# Side-chain swaps in a nanobody against a helix-turn-helix domain protein

The target is a helix-turn-helix domain protein: MTKKLAENLTKLRKEKGLKQTDMALFLKINNRQYQRYESGDSEPKLDTLIALADYFDVSLDYLVGRTDEK

The starting nanobody, numbered sequentially along the chain like the target: AVQLQASGGGFVQPGGSLRLSCAASGFPVILLTTGWFRQAPGKEREFVSYIRSNRDPTYYEDSVKGRFTISRDNSKNTVYLQMNSLRAEDTATYYCAARRGGRDLRSESDVDYWGQGTQVTVSS

The predicted pose of the binder on its target:
Amino acid sequence: MTKKLAENLTKLRKEKGLKQTDMALFLKINNRQYQRYESGDSEPKLDTLIALADYFDVSLDYLVGRTDEK
Amino acid sequence: AVQLQASGGGFVQPGGSLRLSCAASGFPVILLTTGWFRQAPGKEREFVSYIRSNRDPTYYEDSVKGRFTISRDNSKNTVYLQMNSLRAEDTATYYCAARRGGRDLRSESDVDYWGQGTQVTVSS
């Protein structure tokens, strides 16, 4: 689990003015599971990472912390 | 379940204006790519416009560019299509359509949710 993924999800969500419950609804998961992504306690699967990157309009590399360029 | 309610159709003379509304329920519209398709009698349903969920980029079919404007009001959970300079060839049933946000909405195969149609008739 990358620390940067959790940080980027939190930043991107807050920039959009979204609650964690909105993200859970978007991903069709329960609220606790989404909270675990932002705390770093759980790692999203590939299709979940792709859905998040698509929604926030960022690269997968940015989202998981391989680059600082969106 | 996502429900889309289209409204605002009607009869208008050429050169006139109408505003269509697509009210979503069961899902926040900020989490959707939402748009419009239209179908004239005897014709295939065709793409008109969509607004993507992120950064709100808007897209239009060539024949409506400059005349139609799509917008989203997150507080009302509604997407609008402002139609100006209407022409007889704009006569059609207009359908609101949506899919999971972050992706384009350009063909019928992209659509996850359809609304009921609203009739737009442009005639002198």
């Amino acid at each position: 689990m990358t620390k940067k993924l959790a940080e980027n999800l939190t930043k991107l969500r807050k920039e959009k003015g979204l609650k964690q419950t909105d993200m859970a609804l978007f991903l069709k998961i329960n609220n606790r599971q989404y909270q675990r992504y932002e705390s770093g306690d759980s790692e999203p699967k590939l299709d979940t990472l792709i859905a998040l990157a698509d929604y926030f309009d960022v690269s997968l590399d940015y989202l998981v912390g391989r680059t600082d360029e969106k | 379940a996502v429900q889309l309610q289209a409204s605002g159709g009607g009869f208008v003379q050429p050169g006139g204006s109408l505003r269509l509304s697509c009210a979503a329920s069961g899902f926040p519209v900020i989490l959707l790519t939402t748009g419009w398709f239209r179908q004239a009698p005897g014709k295939e349903r065709e793409f008109v416009s969509y607004i993507r969920s992120n950064r709100d980029p808007t897209y239009y079919e060539d024949s409506v560019k400059g005349r139609f404007t799509i917008s989203r009001d997150n507080s009302k959970n509604t997407v609008y299509l402002q139609m100006n300079s209407l022409r007889a060839e704009d006569t059609a049933t207009y359908y609101c359509a949506a899919r999971r946000g972050g992706r384009d909405l350009r063909s019928e195969s992209d659509v996850d949710y359809w609304g009921q149609g609203t009739q737009v008739t442009v005639s002198s």

All structures and outcomes here are computed rather than measured, so real binding may differ.

1. What do the swaps R55E and R103A do to the starting nanobody? They are computed to be unfavorable. Binder R103, in CDR3, forms a salt bridge with target D54 that alanine cannot make, while binder R55, in CDR2, only grazes target K16. The variant has no reliable placement on the target. The missing bridge is a plausible cause, though the swaps are not tested separately. The starting design remains the parent sequence, on which the next step builds.

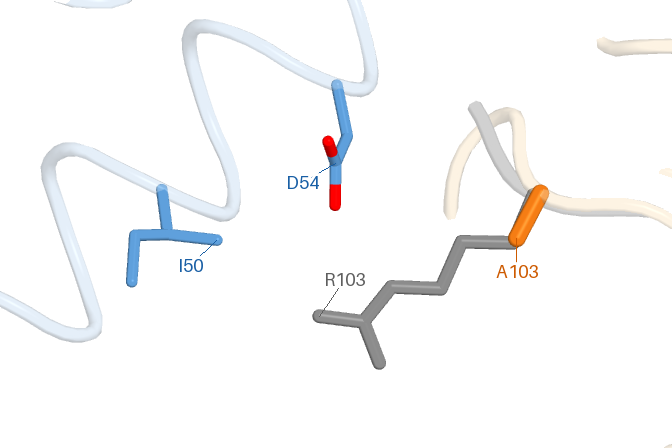
R103A near target I50 and D54, with the variant laid onto the earlier pose, the old side chain gray, the new one orange and target residues blue. Only one of the repeated predictions is pictured each time, with dashes for its possible hydrogen bonds; the text counts only contacts that most of the models share.

2. How does CDR3 take R100V with G101P? This pair is computed to be unfavorable and is dropped. Binder R100 lies against target F26 and hydrogen-bonds to its backbone, while binder G101 brushes target F26 and Y55. Valine has no side-chain hydrogen-bond donor, and proline restricts a backbone that glycine leaves flexible. Either could explain why the variant's position is uncertain.

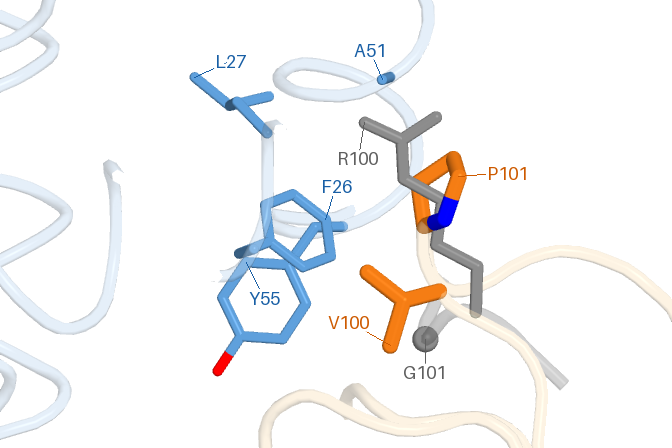
R100V and G101P beside target F26, L27, A51 and Y55.

3. What about T34V with G101K? The step is computed to be favorable and gives a new parent sequence. Where glycine hardly reaches the target, binder K101 rests against target F26 and A51, probably using the hydrocarbon part of its side chain. In CDR2, binder R52 gains a hydrogen bond to the backbone of target D54, and binder N54 now meets target F56 and bonds to its backbone. Binder position 34 has no steady contact before or after, but may contribute indirectly.

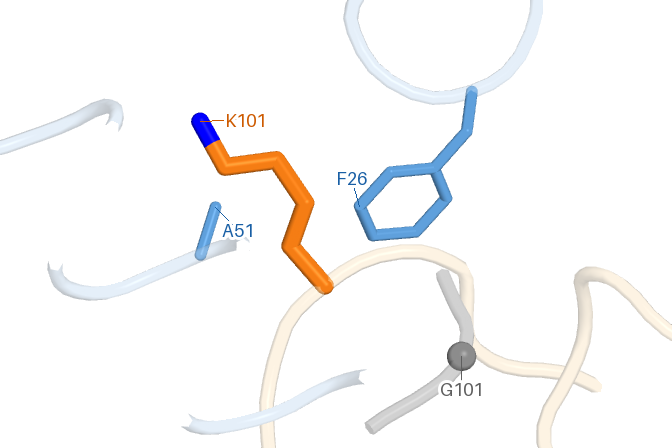
G101K beside target F26 and A51, with the old binder laid onto the new pose.

4. What happens when CDR1 receives P28V and I30N? The result is computed to be strongly unfavorable, and the parent sequence stands. Binder P28 sits against target L25, while binder I30 touches target K16 and L18 and uses its backbone to hydrogen-bond with target Y55. No dependable pose emerges for the variant. Removing proline may loosen the loop, and polar asparagine is probably a poor partner for the target's leucine.

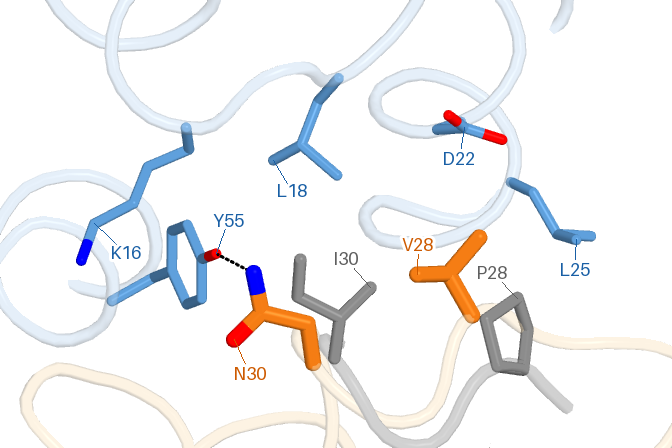
I30N and P28V with target K16, L18, D22, L25 and Y55.

5. How do R55G and P57R fare in CDR2? They are computed to be favorable, and both are carried forward. Binder R55 lies near target K70, another positive charge, whereas glycine just skims target K16. Binder P57 has no lasting contact, but arginine there leans on target D57 and forms a salt bridge with it. Binder N54 also gains contact with target Y55 and a hydrogen bond to its backbone, while the backbone of binder S53 loses its bond to target K16. Better charge matching is a likely explanation.

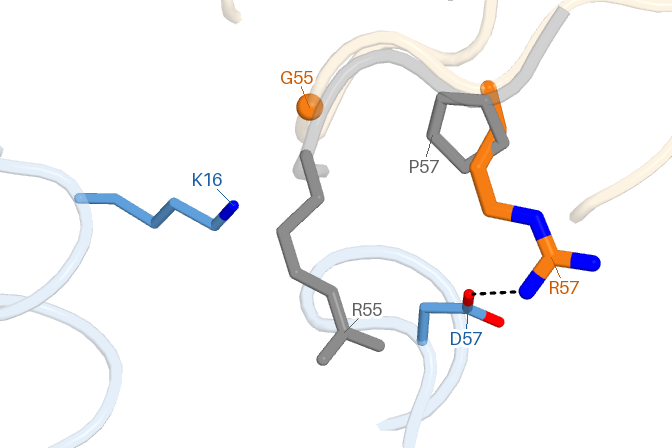
R55G and P57R near target K16 and D57.

6. What follows from G55R with K101N? This combination is computed to be strongly unfavorable and is discarded. Binder G55 makes only glancing contact with target K16, and restoring arginine may revive the repulsion from target K70. Asparagine is shorter than binder K101 and offers less hydrocarbon to target F26 and A51. Both ideas are tentative, since the variant cannot be placed reliably.

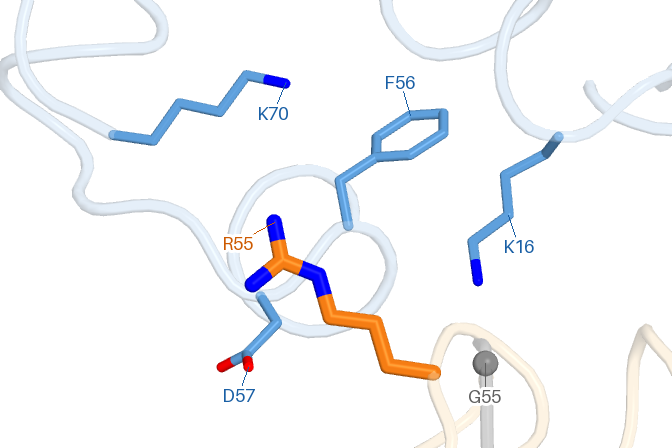
G55R with target K16, F56, D57 and K70.

7. Where does pairing R100V with K101F lead? It is computed to be highly unfavorable, so neither swap stays. In the parent sequence, binder R100 contacts target F26 and K28 and bonds to the F26 backbone, while binder K101 lies against target F26 and A51. The variant finds no convincing pose. Valine cannot supply arginine's hydrogen bond, and a rigid phenyl ring may not fit where flexible lysine does.

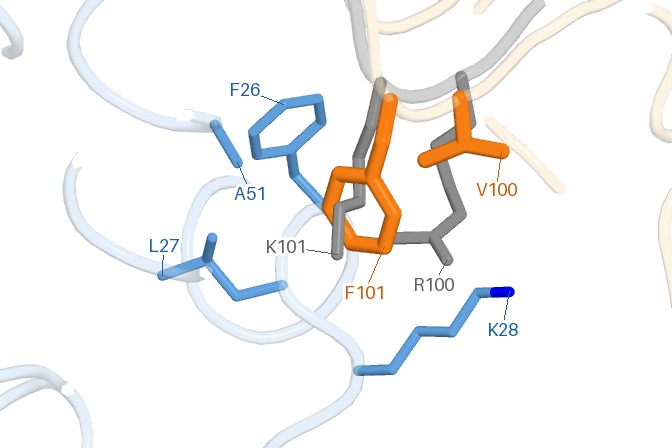
K101F and R100V beside target F26, L27, K28 and A51.

8. What is the effect of V29I and R57K? The effect is computed to be favorable, and both join the parent sequence. Binder K57 keeps the salt bridge to target D57, though without arginine's additional packing against that residue. Binder position 29, in CDR1, makes no steady contact as either valine or isoleucine. Lysine appears sufficient for the charge pairing, but the contacts do not explain the gain.

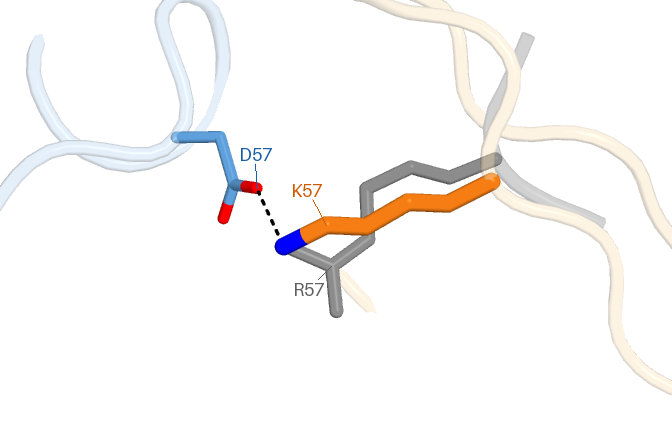
Binder swap R57K next to target D57.

9. How does the design respond to T33I with K101L? The pair is computed to be favorable and is kept. Binder L101 still rests on target F26 but gives up lysine's contact with target A51. Binder position 33, in CDR1, has no consistent target contact either way. Meanwhile, binder N54 loses a hydrogen bond to target K16 and its packing against target Y55. An uncharged side chain may suit the F26 ring better, or binder I33 may help shape its loop, but no new contact accounts for the result.

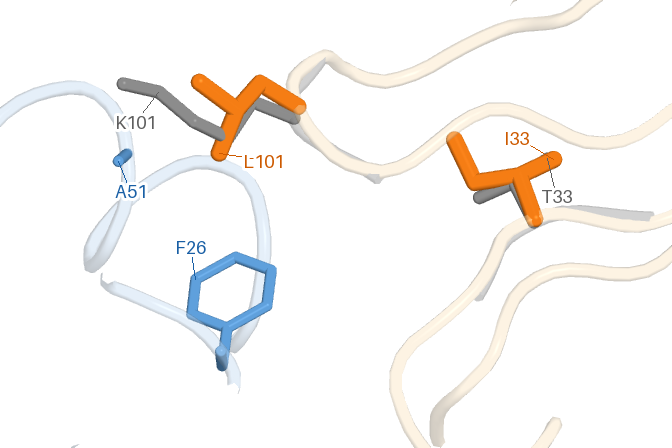
K101L and T33I with target F26 and A51.

10. What if neighboring CDR3 positions take L101F and G102E? The variant is computed to be strongly unfavorable and is set aside. Binder L101 contacts target F26, and binder G102 just reaches target D54, but after the swaps the pose is uncertain. Phenylalanine may be too bulky. Glutamate adds a side chain where there may be little room, and would bring negative charge toward the target's aspartate.

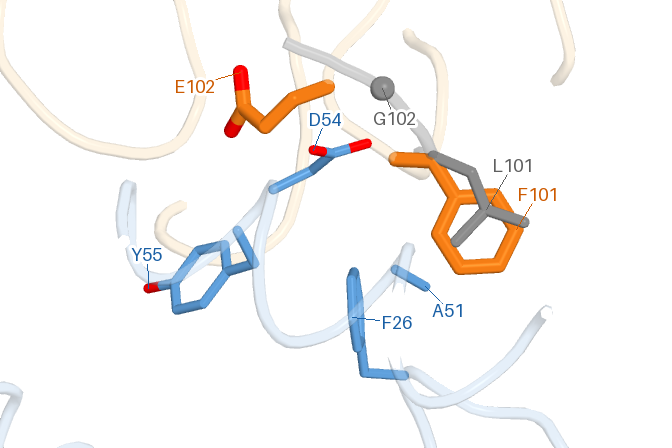
L101F and G102E near target F26, A51, D54 and Y55.

11. What comes of F27G together with G102D? These swaps are computed to be very unfavorable, leaving the parent sequence unchanged. Binder F27, in CDR1, covers target L25, a hydrophobic contact that glycine has no side chain to replace. Aspartate at binder position 102 could crowd the loop or repel target D54, which the glycine lightly touches. With no trustworthy pose for the variant, the cause stays open.

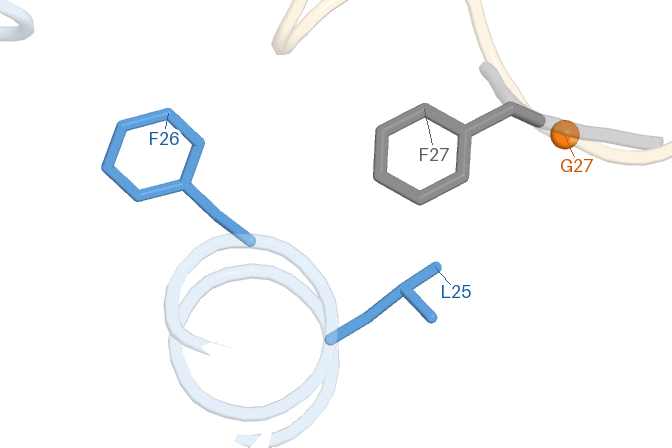
F27G near target L25 and F26, with the variant laid onto the earlier pose.

12. How do K57R and R100V compare with the parent sequence? They are computed to be unfavorable by a wide margin and are not kept. Binder R57 preserves the salt bridge to target D57. Binder V100 still touches target F26, but loses the bond to its backbone and the contact with target K28. Binder R52 and R103 also lose their bridges to target D57, and binder L31 trades target L25 for L18. Since arginine at binder position 57 is tolerated in step 5, R100V is the likelier cause.

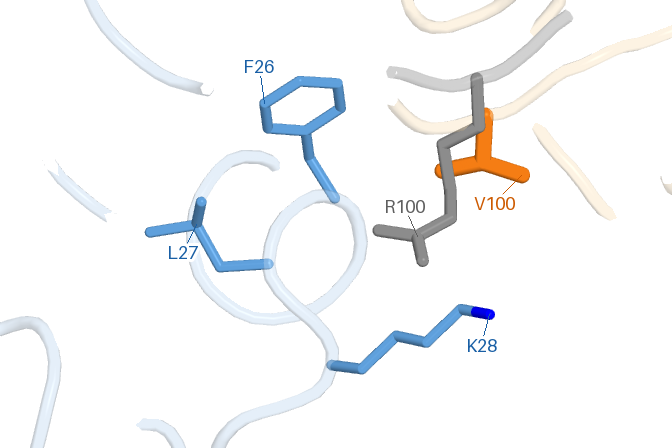
R100V beside target F26, L27 and K28.

13. What do I30L and G102F bring? The outcome is computed to be strongly unfavorable, and both are dropped. Binder I30 nestles against target L18 with its backbone bonded to target Y55, and binder G102 grazes target D54. The variant has no well-defined pose. Leucine branches differently from isoleucine and may fit less well. Phenylalanine is uncharged, so any problem it shares with the acids at binder position 102 would be bulk or lost backbone freedom.

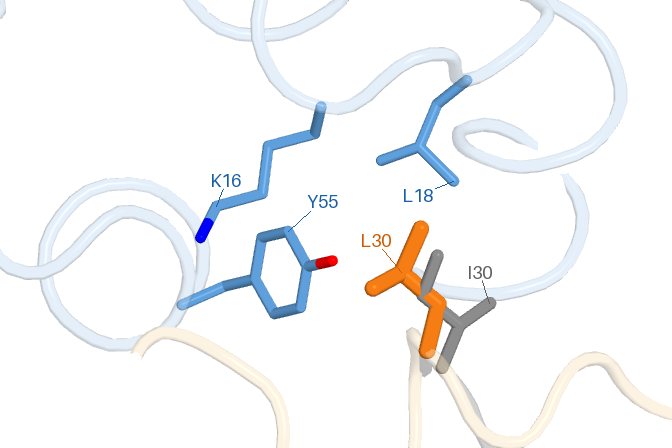
I30L with target K16, L18 and Y55.

14. And R100V alongside S107E? This step is computed to be highly unfavorable, so the parent sequence holds. Binder position 107, in CDR3, has no stable target contact as serine or glutamate. Binder V100 keeps touching target F26 but lacks arginine's bond to that backbone and its contact with target K28. This suggests that arginine's interactions outweigh the cost of lying near the positive K28, although an indirect effect of S107E cannot be excluded.

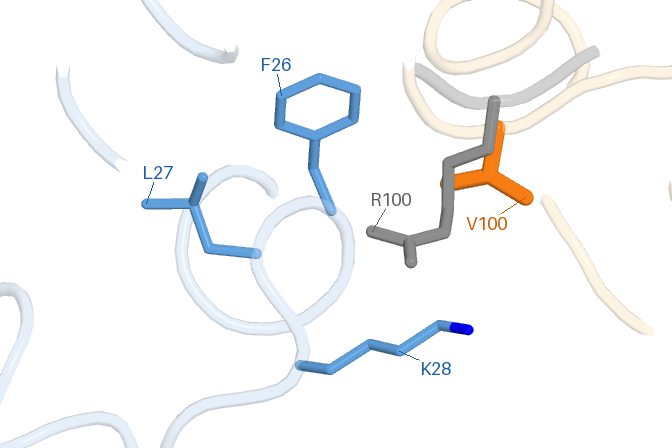
R100V with target F26, L27 and K28.

15. What results from N54E with R100T? The pair is computed to be strongly unfavorable and is left behind. Binder N54 contacts target K16 and F56 and hydrogen-bonds to the backbone of target Y55 and F56. Glutamate instead forms a salt bridge with target K16 and lies against target D57. Binder T100 scarcely reaches target F26. The new bridge apparently cannot make up for the bonds to the target backbone lost at both positions.

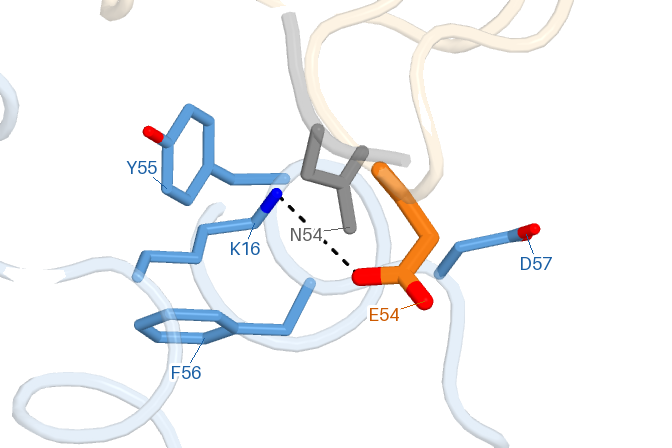
N54E among target K16, Y55, F56 and D57.

16. How does L31I with R100H turn out? It is computed to be very unfavorable, and neither swap is retained. Binder L31, in CDR1, spans target D22, L25, F26 and Y55, whereas isoleucine reaches only L25 and F26. Binder P28 also loses touch with target L25. Binder H100 still contacts target F26 and K28 and bonds to the backbone of target L25 and F26. The thinner CDR1 packing may therefore be responsible, though histidine may also be an imperfect substitute for arginine.

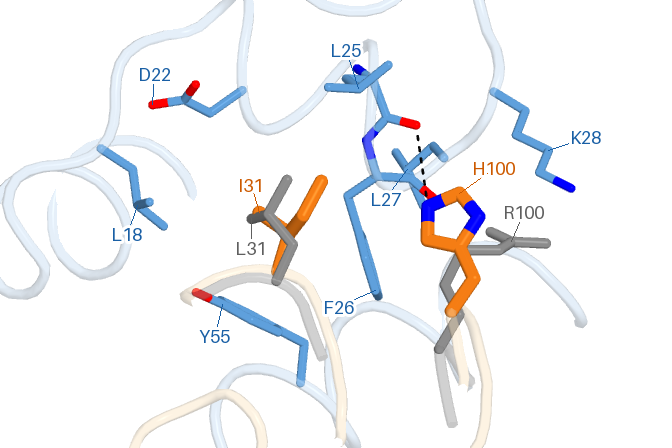
L31I and R100H with target L18, D22, L25, F26, L27, K28 and Y55.

17. What changes with S53A and R103L? The step is computed to be unfavorable, and the parent sequence is kept. Binder position 53 touches target Y55 as either serine or alanine, and binder N54 regains packing there. Binder R103 forms salt bridges with target D54 and D57 and hydrogen-bonds to the backbone of target A53 and V58. Leucine retains only arginine's packing against target D54, so the lost polar interactions probably explain the decline.

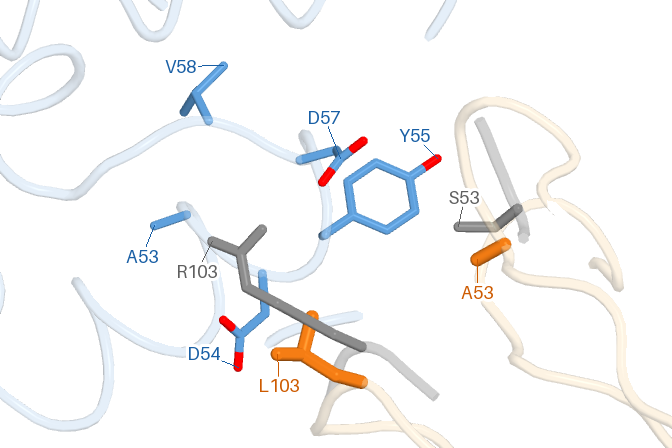
Binder swaps R103L and S53A near target A53, D54, Y55, D57 and V58.

The best design overall comes from step 9 and is computed to be far more favorable than the start, with a confidently predicted interface. It carries V29I, T33I, T34V, R55G, P57K and G101L.

Its sequence is: AVQLQASGGGFVQPGGSLRLSCAASGFPIILLIVGWFRQAPGKEREFVSYIRSNGDKTYYEDSVKGRFTISRDNSKNTVYLQMNSLRAEDTATYYCAARRLGRDLRSESDVDYWGQGTQVTVSS

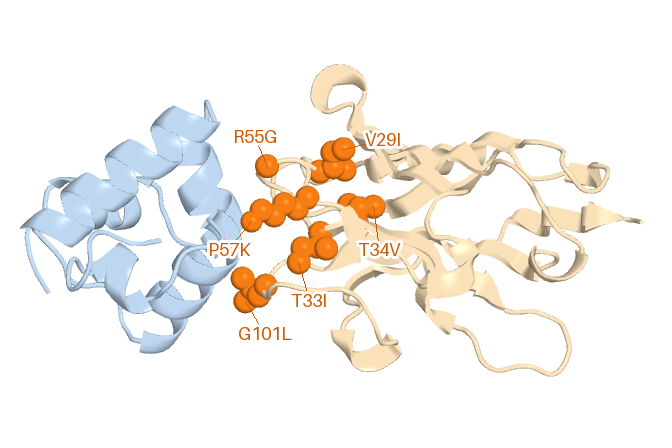
The whole final complex, with the target pale blue, the binder pale orange and side chains that differ from the start as orange spheres.

What does this target want from a binder? The predictions favor hydrophobic side chains over target L18, L25, F26 and Y55, supplied by binder F27, P28, I30, L31 and L101. For the acidic target residues D54 and D57, they favor positive partners, here binder R52, K57 and R103. They also favor side chains that hydrogen-bond to the target backbone, notably binder N54 at target Y55 and F56, and binder R100 at target F26.

The predictions argue against disturbing the binder's CDR1 packing, replacing R100 or R103, or putting an acid at position 54. At binder position 101 they favor leucine or lysine over proline, asparagine or phenylalanine. They favor glycine at binder position 102, avoiding acids and bulk, and at binder position 55, where arginine approaches target K70. Because every step combines swaps, each preference for a single position remains an inference.